The starting design was an antibody Fv set against a YCII-related domain-containing protein from Actinomycetes, with its heavy and light chain loops resting on a largely helical face. All structures and binding effects described here were computed, and only experiment could confirm them.

Target sequence: MRFNGRMTSPAAPGRPVFAVLYTYSDDVTTRDEVRLRHRAYLAELLERGLLLASGPWAGAEGKDDGALLVVTADDIDTAAALLDEDPFRQVGVVAGREIREWVQVMGPWAPSA

Starting Fv: VH: QVQLVQSGAEVKKPGSSVKVSCKASGGSFGTRIISWVRQAPGQGLEWMGWIWAIDGDTNYAQKFQGRVIITADESSNTAYMELNSLKSEDTAVYYCAKLGFPDENDPSFGFSFGFHIWGQGTMVTVSS VL: DIVLTQTPLSLPVSLGDQASISCRSSQSFGKFFGLTLLHWYLQKPGQSPKLLIYKVSNRFSGVPDRFSGSGSGTDFTLKISRVEAEDLGVYFCSQADLQLVITFGAGTKLELK

Modelled complex:
Amino acid sequence: MRFNGRMTSPAAPGRPVFAVLYTYSDDVTTRDEVRLRHRAYLAELLERGLLLASGPWAGAEGKDDGALLVVTADDIDTAAALLDEDPFRQVGVVAGREIREWVQVMGPWAPSA
Amino acid sequence: QVQLVQSGAEVKKPGSSVKVSCKASGGSFGTRIISWVRQAPGQGLEWMGWIWAIDGDTNYAQKFQGRVIITADESSNTAYMELNSLKSEDTAVYYCAKLGFPDENDPSFGFSFGFHIWGQGTMVTVSS
Amino acid sequence: DIVLTQTPLSLPVSLGDQASISCRSSQSFGKFFGLTLLHWYLQKPGQSPKLLIYKVSNRFSGVPDRFSGSGSGTDFTLKISRVEAEDLGVYFCSQADLQLVITFGAGTKLELK
């Protein structure tokens, strides 16, 4: 499995994982202008082992404007603070953001213990 | 403790090309952006371009477009900058530098894109 | 490309003086001000540049608190509250635009009177 051209690593044992659902604003121009910085931020999180996966929703017309991110952090407040630094968040491209702790039962990121 | 180690000094004739290497040690380039910056003797810093090592995407300063080729070899943790059609004005120290997040333990550094790690520099002298 | 104009180009000081170096951007960051990638570097003779201040006002790890950065709009300032011998050298400001095109100021040489 590959996001941003790179294979992801398993999450550290015992560290919480969070599913994050972005809903984008209708300001597509700003989103396109900031996309390089957004992608670079997520790539750095991937390198640090804090991002396990990310990607936009697949849409038939591109009208399902949003994304799924899977992050790991010590708690939900830390996960939120991490994503507050996302360039998309900082310029108001993220109109809605849901963060929920996610317990992976099966798959390559499942904790060993 | 990623370190960037560059190839040695070079003396070139006008019209030729130079290829400078930049090897990461103590870690990998990973998802990092490697930039090339030069400095002519007694002059300031001049950005030449960068490469995003993970997928090979590049961006070049307009001044160097068409003369510079930046590449990376992920298997050897090495980036390269090739400058073609050399002129005496290209005499400079050429630096590679990592563009990214300077402190992994401080979330306030999250989106900085500062050059916190620099290679030692490679002197390229272009003379007839 | 965004042009950064540094003033002064040469700043003679005595040890213990306060020093102030200006960097002016040719373009305002406008609504993207929260993404301002305005940084300061010090280069000593024969050395690679070293990051001092990132994102306008944040000191890089290990940088003494006598260094401070500030700015708004197009005007940015680096201050040194009490110049020490190790602070002598050339100071550069830099910026990256939304496409991560990078430009540097011409430099300010901080030197003894």

Binder residues carry the prefix H: or L: for the heavy or light chain, and target residues carry none. Numbering runs sequentially along each chain and follows no antibody scheme.

At the start, H:Trp50 and H:Trp52 of CDR-H2 covered Leu36, with H:Trp52 extending over Arg39 and Ala40. In CDR-H3, H:Phe101 lay against Glu44 and Arg48, and H:Phe111 against Arg37, Tyr41 and Pro87. The light chain surrounded Arg37, hydrogen bonding to it through the backbones of L:Leu35, L:Ala96 and L:Asp97. Each mutant was compared with the reference, the best design up to that point.

## Mutant 1: H:Arg32 and L:Phe32

The mutant carrying H:p.Arg32Asn and L:p.Phe32His was predicted to bind about as avidly as the reference. In CDR-H1, arginine had only grazed Glu44 and Glu47, and asparagine grazed Glu47 alone. In CDR-L1, phenylalanine had rested on Thr30, Glu33, Val34 and Val91, whereas the smaller, more polar histidine kept only Val91. L:Lys31 also lost its hydrogen bond to Thr30. These losses had no evident net cost, suggesting a forgiving region, but neither edit was kept.

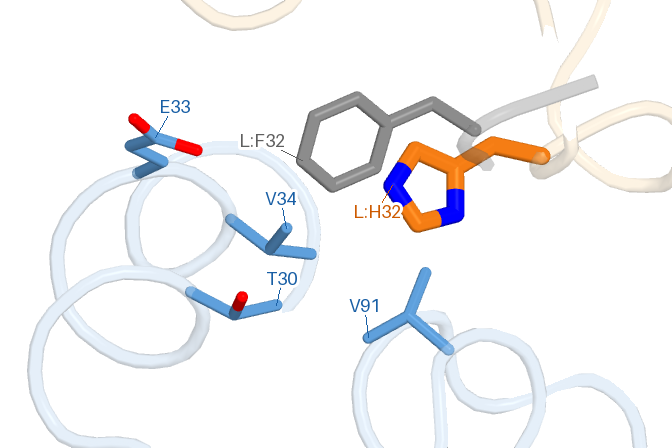
L:p.Phe32His beside Thr30, Glu33, Val34 and Val91, with the old side chain in gray, the new one in orange and target residues in blue. Throughout, dashed lines are the polar contacts of just the one model drawn; some don't hold up in repeat predictions, and the text doesn't count them.

## Mutant 2: H:Arg32

H:p.Arg32Gln was expected to lower affinity for the target. The mutant could not be placed with confidence, so its contacts were unknown. Removing a positive charge near Glu44 and Glu47 might seem a sufficient cause, but asparagine had removed the same charge without apparent harm, albeit alongside another edit. The result remained unexplained, and arginine stayed.

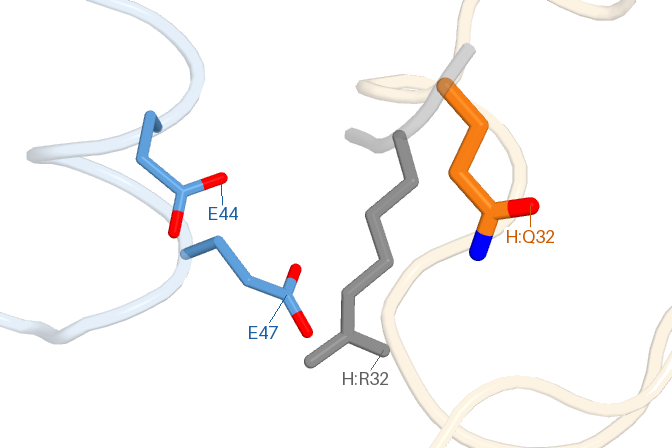
H:p.Arg32Gln with Glu44 and Glu47.

## Mutant 3: H:Gly30 and H:Phe109

In the model, H:p.Gly30Trp together with H:p.Phe109Pro strengthened the interface. Glycine in CDR-H1 had scarcely reached Arg6 and Glu47, while tryptophan laid its broad ring against Arg6 and Leu46. In CDR-H3, phenylalanine had made no lasting contact, but proline settled against Glu85. Salt bridges formed from H:Glu74 to Arg6 and from H:Lys98 to Glu44, although H:Thr31 lost its hydrogen bonds to Ala43 and Glu47.

Added surface coverage or a stiffer loop could each have helped, and the pairing left their shares unresolved. Both edits entered the reference.

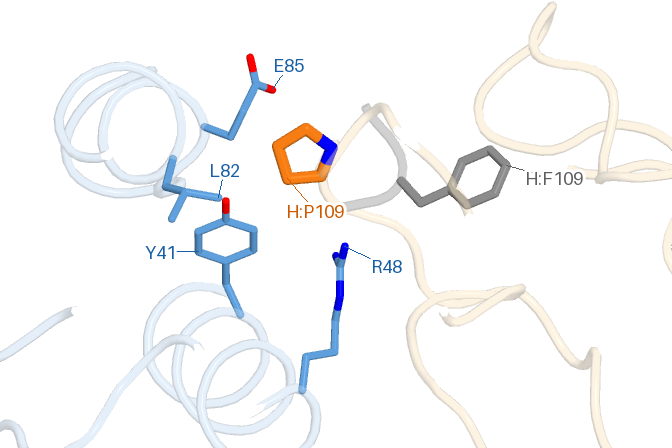
H:p.Phe109Pro with Tyr41, Arg48, Leu82 and Glu85, the old binder superimposed on the new pose.

## Mutant 4: H:Pro109

With H:p.Pro109Leu installed, the Fv was predicted to be an inferior binder. Proline's contact with Glu85 disappeared, and leucine, like the original phenylalanine, found no stable partner. H:Phe101 also came away from Tyr41 and Arg48, and a new salt bridge between H:Asp57 and Arg39 did not make up the difference. Since neither larger hydrophobic residue engaged the target, proline's value probably lay in restricting the backbone and shaping CDR-H3. It was retained.

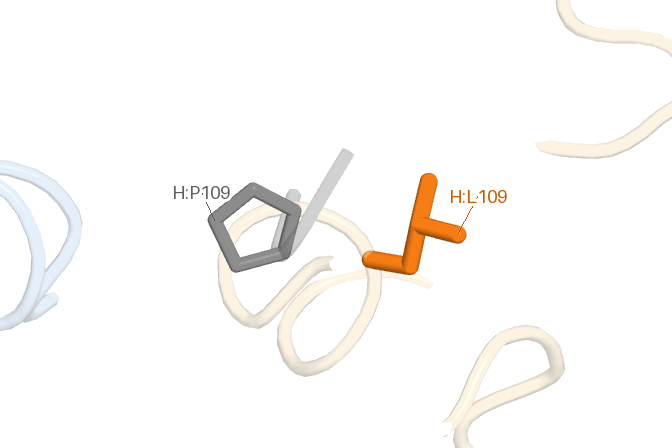
H:p.Pro109Leu, the old binder superimposed on the new pose, with no target residue near enough to be shown.

## Mutant 5: H:Trp52

The H:p.Trp52Phe mutant was predicted to bind more avidly than the reference. Phenylalanine covered the same residues as tryptophan, namely Leu36, Arg39, Ala40 and Ala43, while the salt bridge from H:Glu74 to Arg6 lapsed. The contacts alone did not account for the gain. A compact, wholly nonpolar ring may simply have fitted this leucine- and alanine-rich stretch of helix more comfortably. The edit was carried forward.

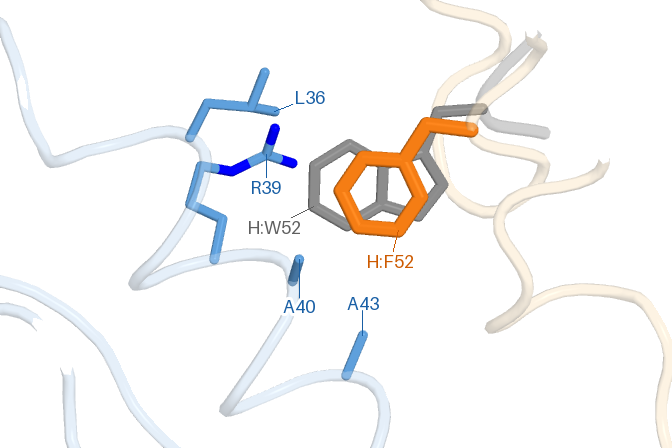
H:p.Trp52Phe with Leu36, Arg39, Ala40 and Ala43.

## Mutant 6: H:Gly100 and L:Leu35

H:p.Gly100Ala combined with L:p.Leu35Gln was expected to lower affinity sharply. Alanine in CDR-H3 brushed Glu44 much as glycine had. In CDR-L1, leucine had nestled against Arg37, Gln90 and Val91 and hydrogen bonded to Arg37 through its backbone, but glutamine held none of these contacts. The salt bridge from H:Lys98 to Glu44 also broke.

A polar amide may have been ill suited to leucine's niche, or the added methyl group may have strained CDR-H3. Neither edit was tested alone, and both were discarded.

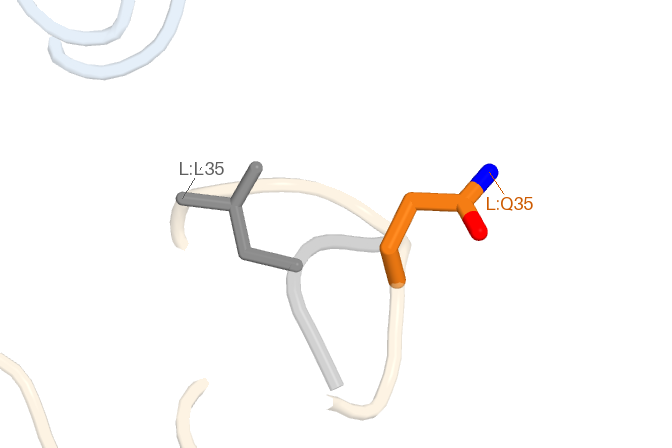
L:p.Leu35Gln, the old binder superimposed on the new pose, with no target residue within drawing range.

## Mutant 7: L:Leu98

In the model, L:p.Leu98Trp left the strength of the interface about the same. Leucine in CDR-L3 had leaned on Arg37, and tryptophan spread further to include Glu33, Val34 and Val91. H:Pro107 reached Leu82, but H:Phe113 left Ala40, and the backbone of L:Ala96 lost its hydrogen bond to Arg37. The wider footprint was perhaps offset by these losses, and leucine remained.

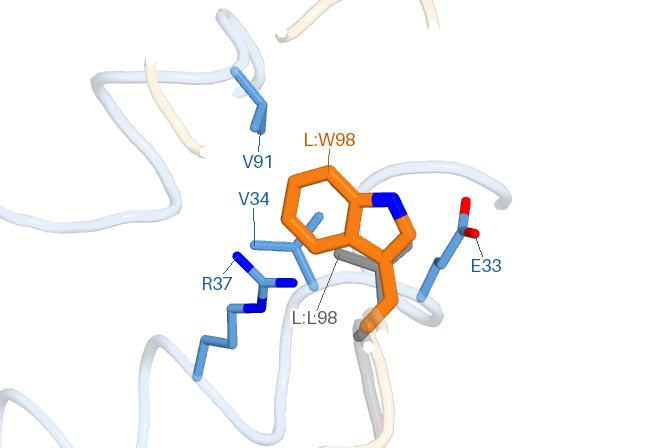
L:p.Leu98Trp with Glu33, Val34, Arg37 and Val91.

## Mutant 8: H:Asp55 and L:Ile102

With H:p.Asp55Glu and L:p.Ile102Thr installed, the Fv was predicted to be a superior binder. Glutamate in CDR-H2 preserved aspartate's salt bridge to Arg39, and neither residue at the CDR-L3 position touched the target consistently. Nearby packing was redistributed: H:Pro109 took up Tyr41 as H:Phe111 moved from it to Pro87, and L:Leu100 met Arg37 as L:Leu37 and L:Leu98 released it.

Glutamate's extra methylene may have eased the salt bridge geometry, or threonine may have acted indirectly through its loop. Both edits were kept, with the credit undivided.

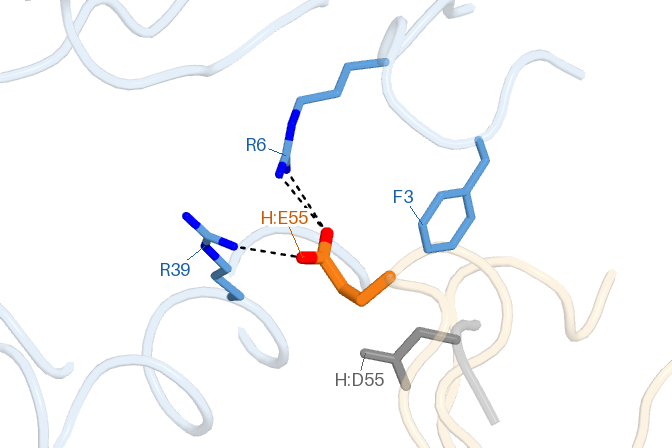
H:p.Asp55Glu with Phe3, Arg6 and Arg39.

## Mutant 9: L:Leu98

The L:p.Leu98Phe mutant was predicted to bind much as the reference did. Leucine now lay against Glu33, and phenylalanine did the same. Taken with the tryptophan result, this suggested a position with room for large hydrophobic side chains but little reward for extra bulk. The reference was unchanged.

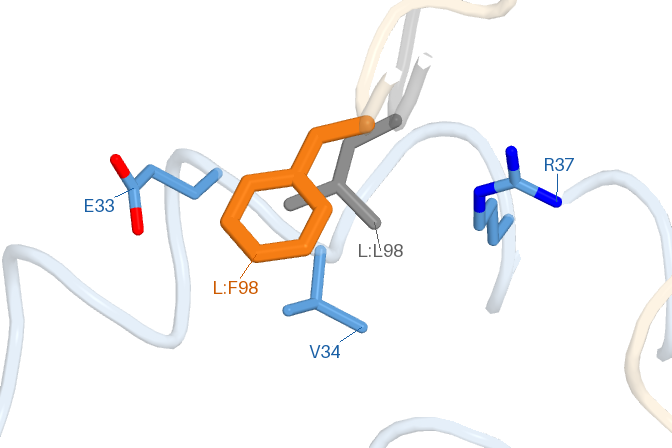
L:p.Leu98Phe with Glu33, Val34 and Arg37.

## Mutant 10: H:Gly110

H:p.Gly110Ser was expected to leave affinity essentially intact. Glycine in CDR-H3 had skimmed Arg37, Tyr41, Glu85 and Pro87. Serine hydrogen bonded to Glu44 through both its backbone and its hydroxyl, while H:Phe113 lost contact with Ala40. Polar groups must give up water to pair with each other, which may explain why the new bonds brought no net gain. Glycine stayed.

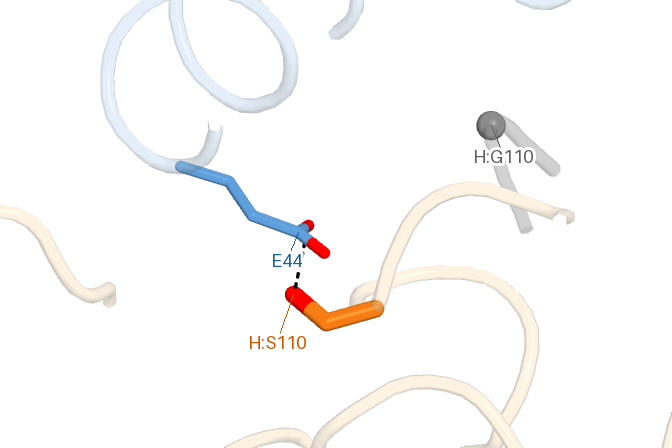
H:p.Gly110Ser with Glu44, the old binder superimposed on the new pose.

## Mutant 11: H:Phe52

In the model, H:p.Phe52Tyr greatly weakened the interface. Tyrosine still covered Leu36 and Ala40, but it exchanged phenylalanine's packing on Arg39 and Ala43 for a hydrogen bond to the Arg39 backbone. The binder shifted, bringing H:Ile54 to Phe3 and L:Leu37 to Arg37 while separating H:Phe101 from Arg48 and H:Phe113 from Ala40.

Accommodating the hydroxyl probably displaced the ring from its seat. Of the aromatics tried here, only phenylalanine lacked a polar group, and it fared best. It remained in the reference.

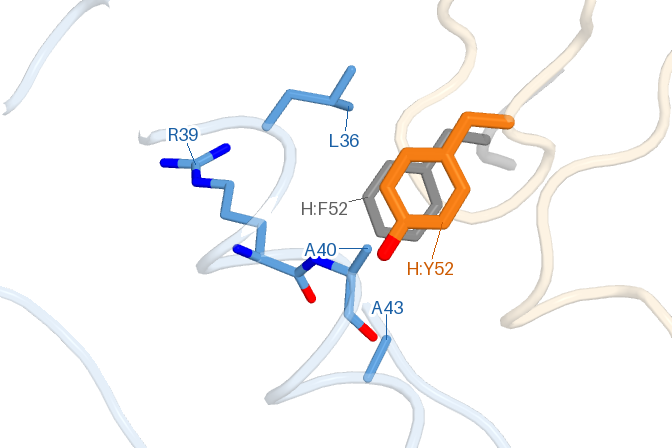
H:p.Phe52Tyr with Leu36, Arg39, Ala40 and Ala43.

## Mutant 12: H:Lys98

With H:p.Lys98Thr installed, the Fv was predicted to be a better binder. Lysine at the base of CDR-H3 had formed a salt bridge with Glu44, whereas threonine had no persistent contact. The pose changed: H:Phe101 gained Glu47, H:Pro107 gained Glu85 and H:Pro109 gained Pro87. In exchange, H:Phe101 left Tyr41, H:Phe113 left Ala40 and L:Leu100 left Arg37.

The shorter, branched side chain may have let the loop settle into an arrangement worth more than the salt bridge. This mutant became the reference.

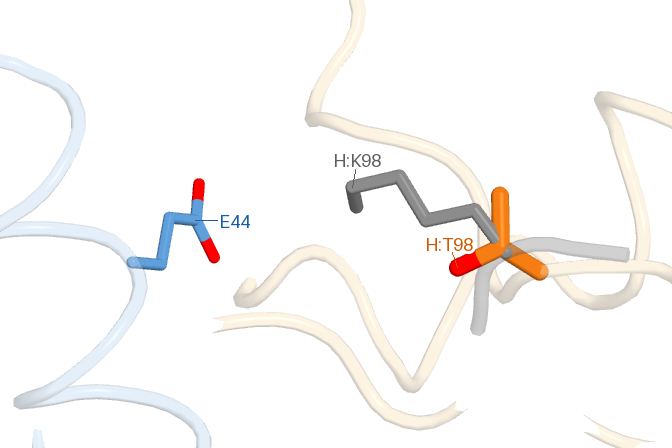
H:p.Lys98Thr with Glu44.

## Mutant 13: L:Leu100

The L:p.Leu100Pro mutant was predicted to bind far less avidly than the reference. Leucine in CDR-L3 had rested on Leu36, but proline lay against Arg37 instead. The binder moved, and although H:Ile33 reached Leu36, the CDR-H3 contacts gained in the previous mutant were all undone. Proline probably lacked the reach for the leucine-to-leucine contact and may also have distorted the loop. The edit was dropped.

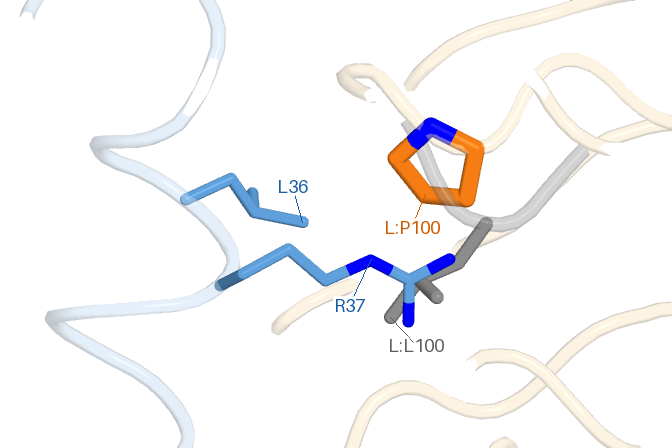
L:p.Leu100Pro with Leu36 and Arg37.

## Mutant 14: H:Trp30 and H:Phe101

H:p.Trp30Ser together with H:p.Phe101Asn was expected to leave affinity about where it was. Tryptophan by now only grazed Arg6, and serine made no regular contact. Phenylalanine had lain across Glu44 and Glu47, while asparagine merely brushed Glu44, and H:Pro109 lost Pro87. Neither ring appeared essential in this pose, perhaps because both faced charged surface, though opposing effects could have cancelled. Neither edit was adopted.

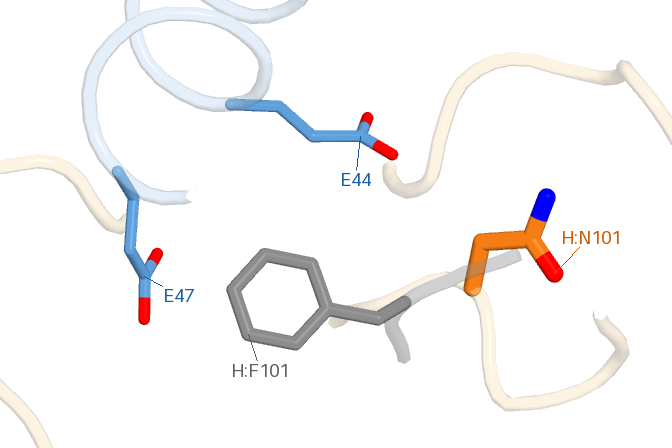
H:p.Phe101Asn with Glu44 and Glu47.

## The resulting design

Mutant 12 was the best overall, with a confidently modelled interface and much stronger predicted binding than the starting Fv. It carried H:p.Gly30Trp, H:p.Trp52Phe, H:p.Asp55Glu, H:p.Lys98Thr, H:p.Phe109Pro and L:p.Ile102Thr.

Final Fv: VH: QVQLVQSGAEVKKPGSSVKVSCKASGGSFWTRIISWVRQAPGQGLEWMGWIFAIEGDTNYAQKFQGRVIITADESSNTAYMELNSLKSEDTAVYYCATLGFPDENDPSPGFSFGFHIWGQGTMVTVSS VL: DIVLTQTPLSLPVSLGDQASISCRSSQSFGKFFGLTLLHWYLQKPGQSPKLLIYKVSNRFSGVPDRFSGSGSGTDFTLKISRVEAEDLGVYFCSQADLQLVTTFGAGTKLELK

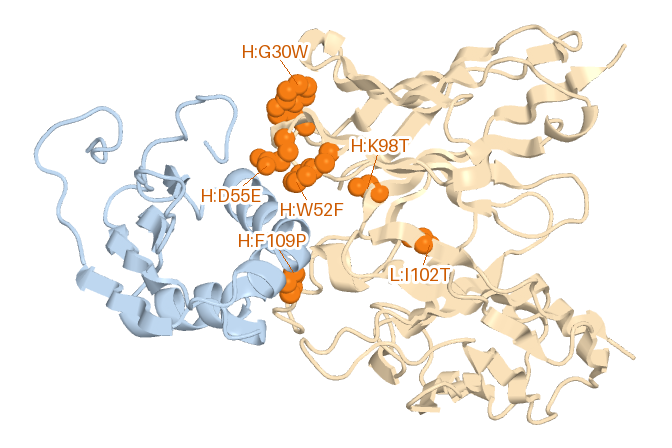
The whole final complex, with the target in pale blue, the binder in pale orange and side chains that differ from the start as orange spheres.

## What the predictions favored

The predictions favored nonpolar cover for the helix around Leu36, supplied by H:Trp50, L:Leu100 and a phenylalanine at H:52 that also spanned Arg39, Ala40 and Ala43. Arg37 was held by H:Phe111, L:Leu37, L:Leu98 and the backbone of L:Asp97. Complementary charges flanked this core, with H:Glu55 facing Arg39 and H:Arg32 facing Glu47. In CDR-H3, proline was preferred at H:109, against Tyr41 and Pro87, and threonine was preferred to lysine at H:98.

The substitutions to avoid were tyrosine at H:52, proline at L:100, leucine at H:109, glutamine at H:32, and alanine at H:100 paired with glutamine at L:35. Extra bulk at L:98 and serine's hydrogen bonds to Glu44 offered no predicted advantage. On this target, close nonpolar fit and loop shape appeared to matter more than additional polar contacts.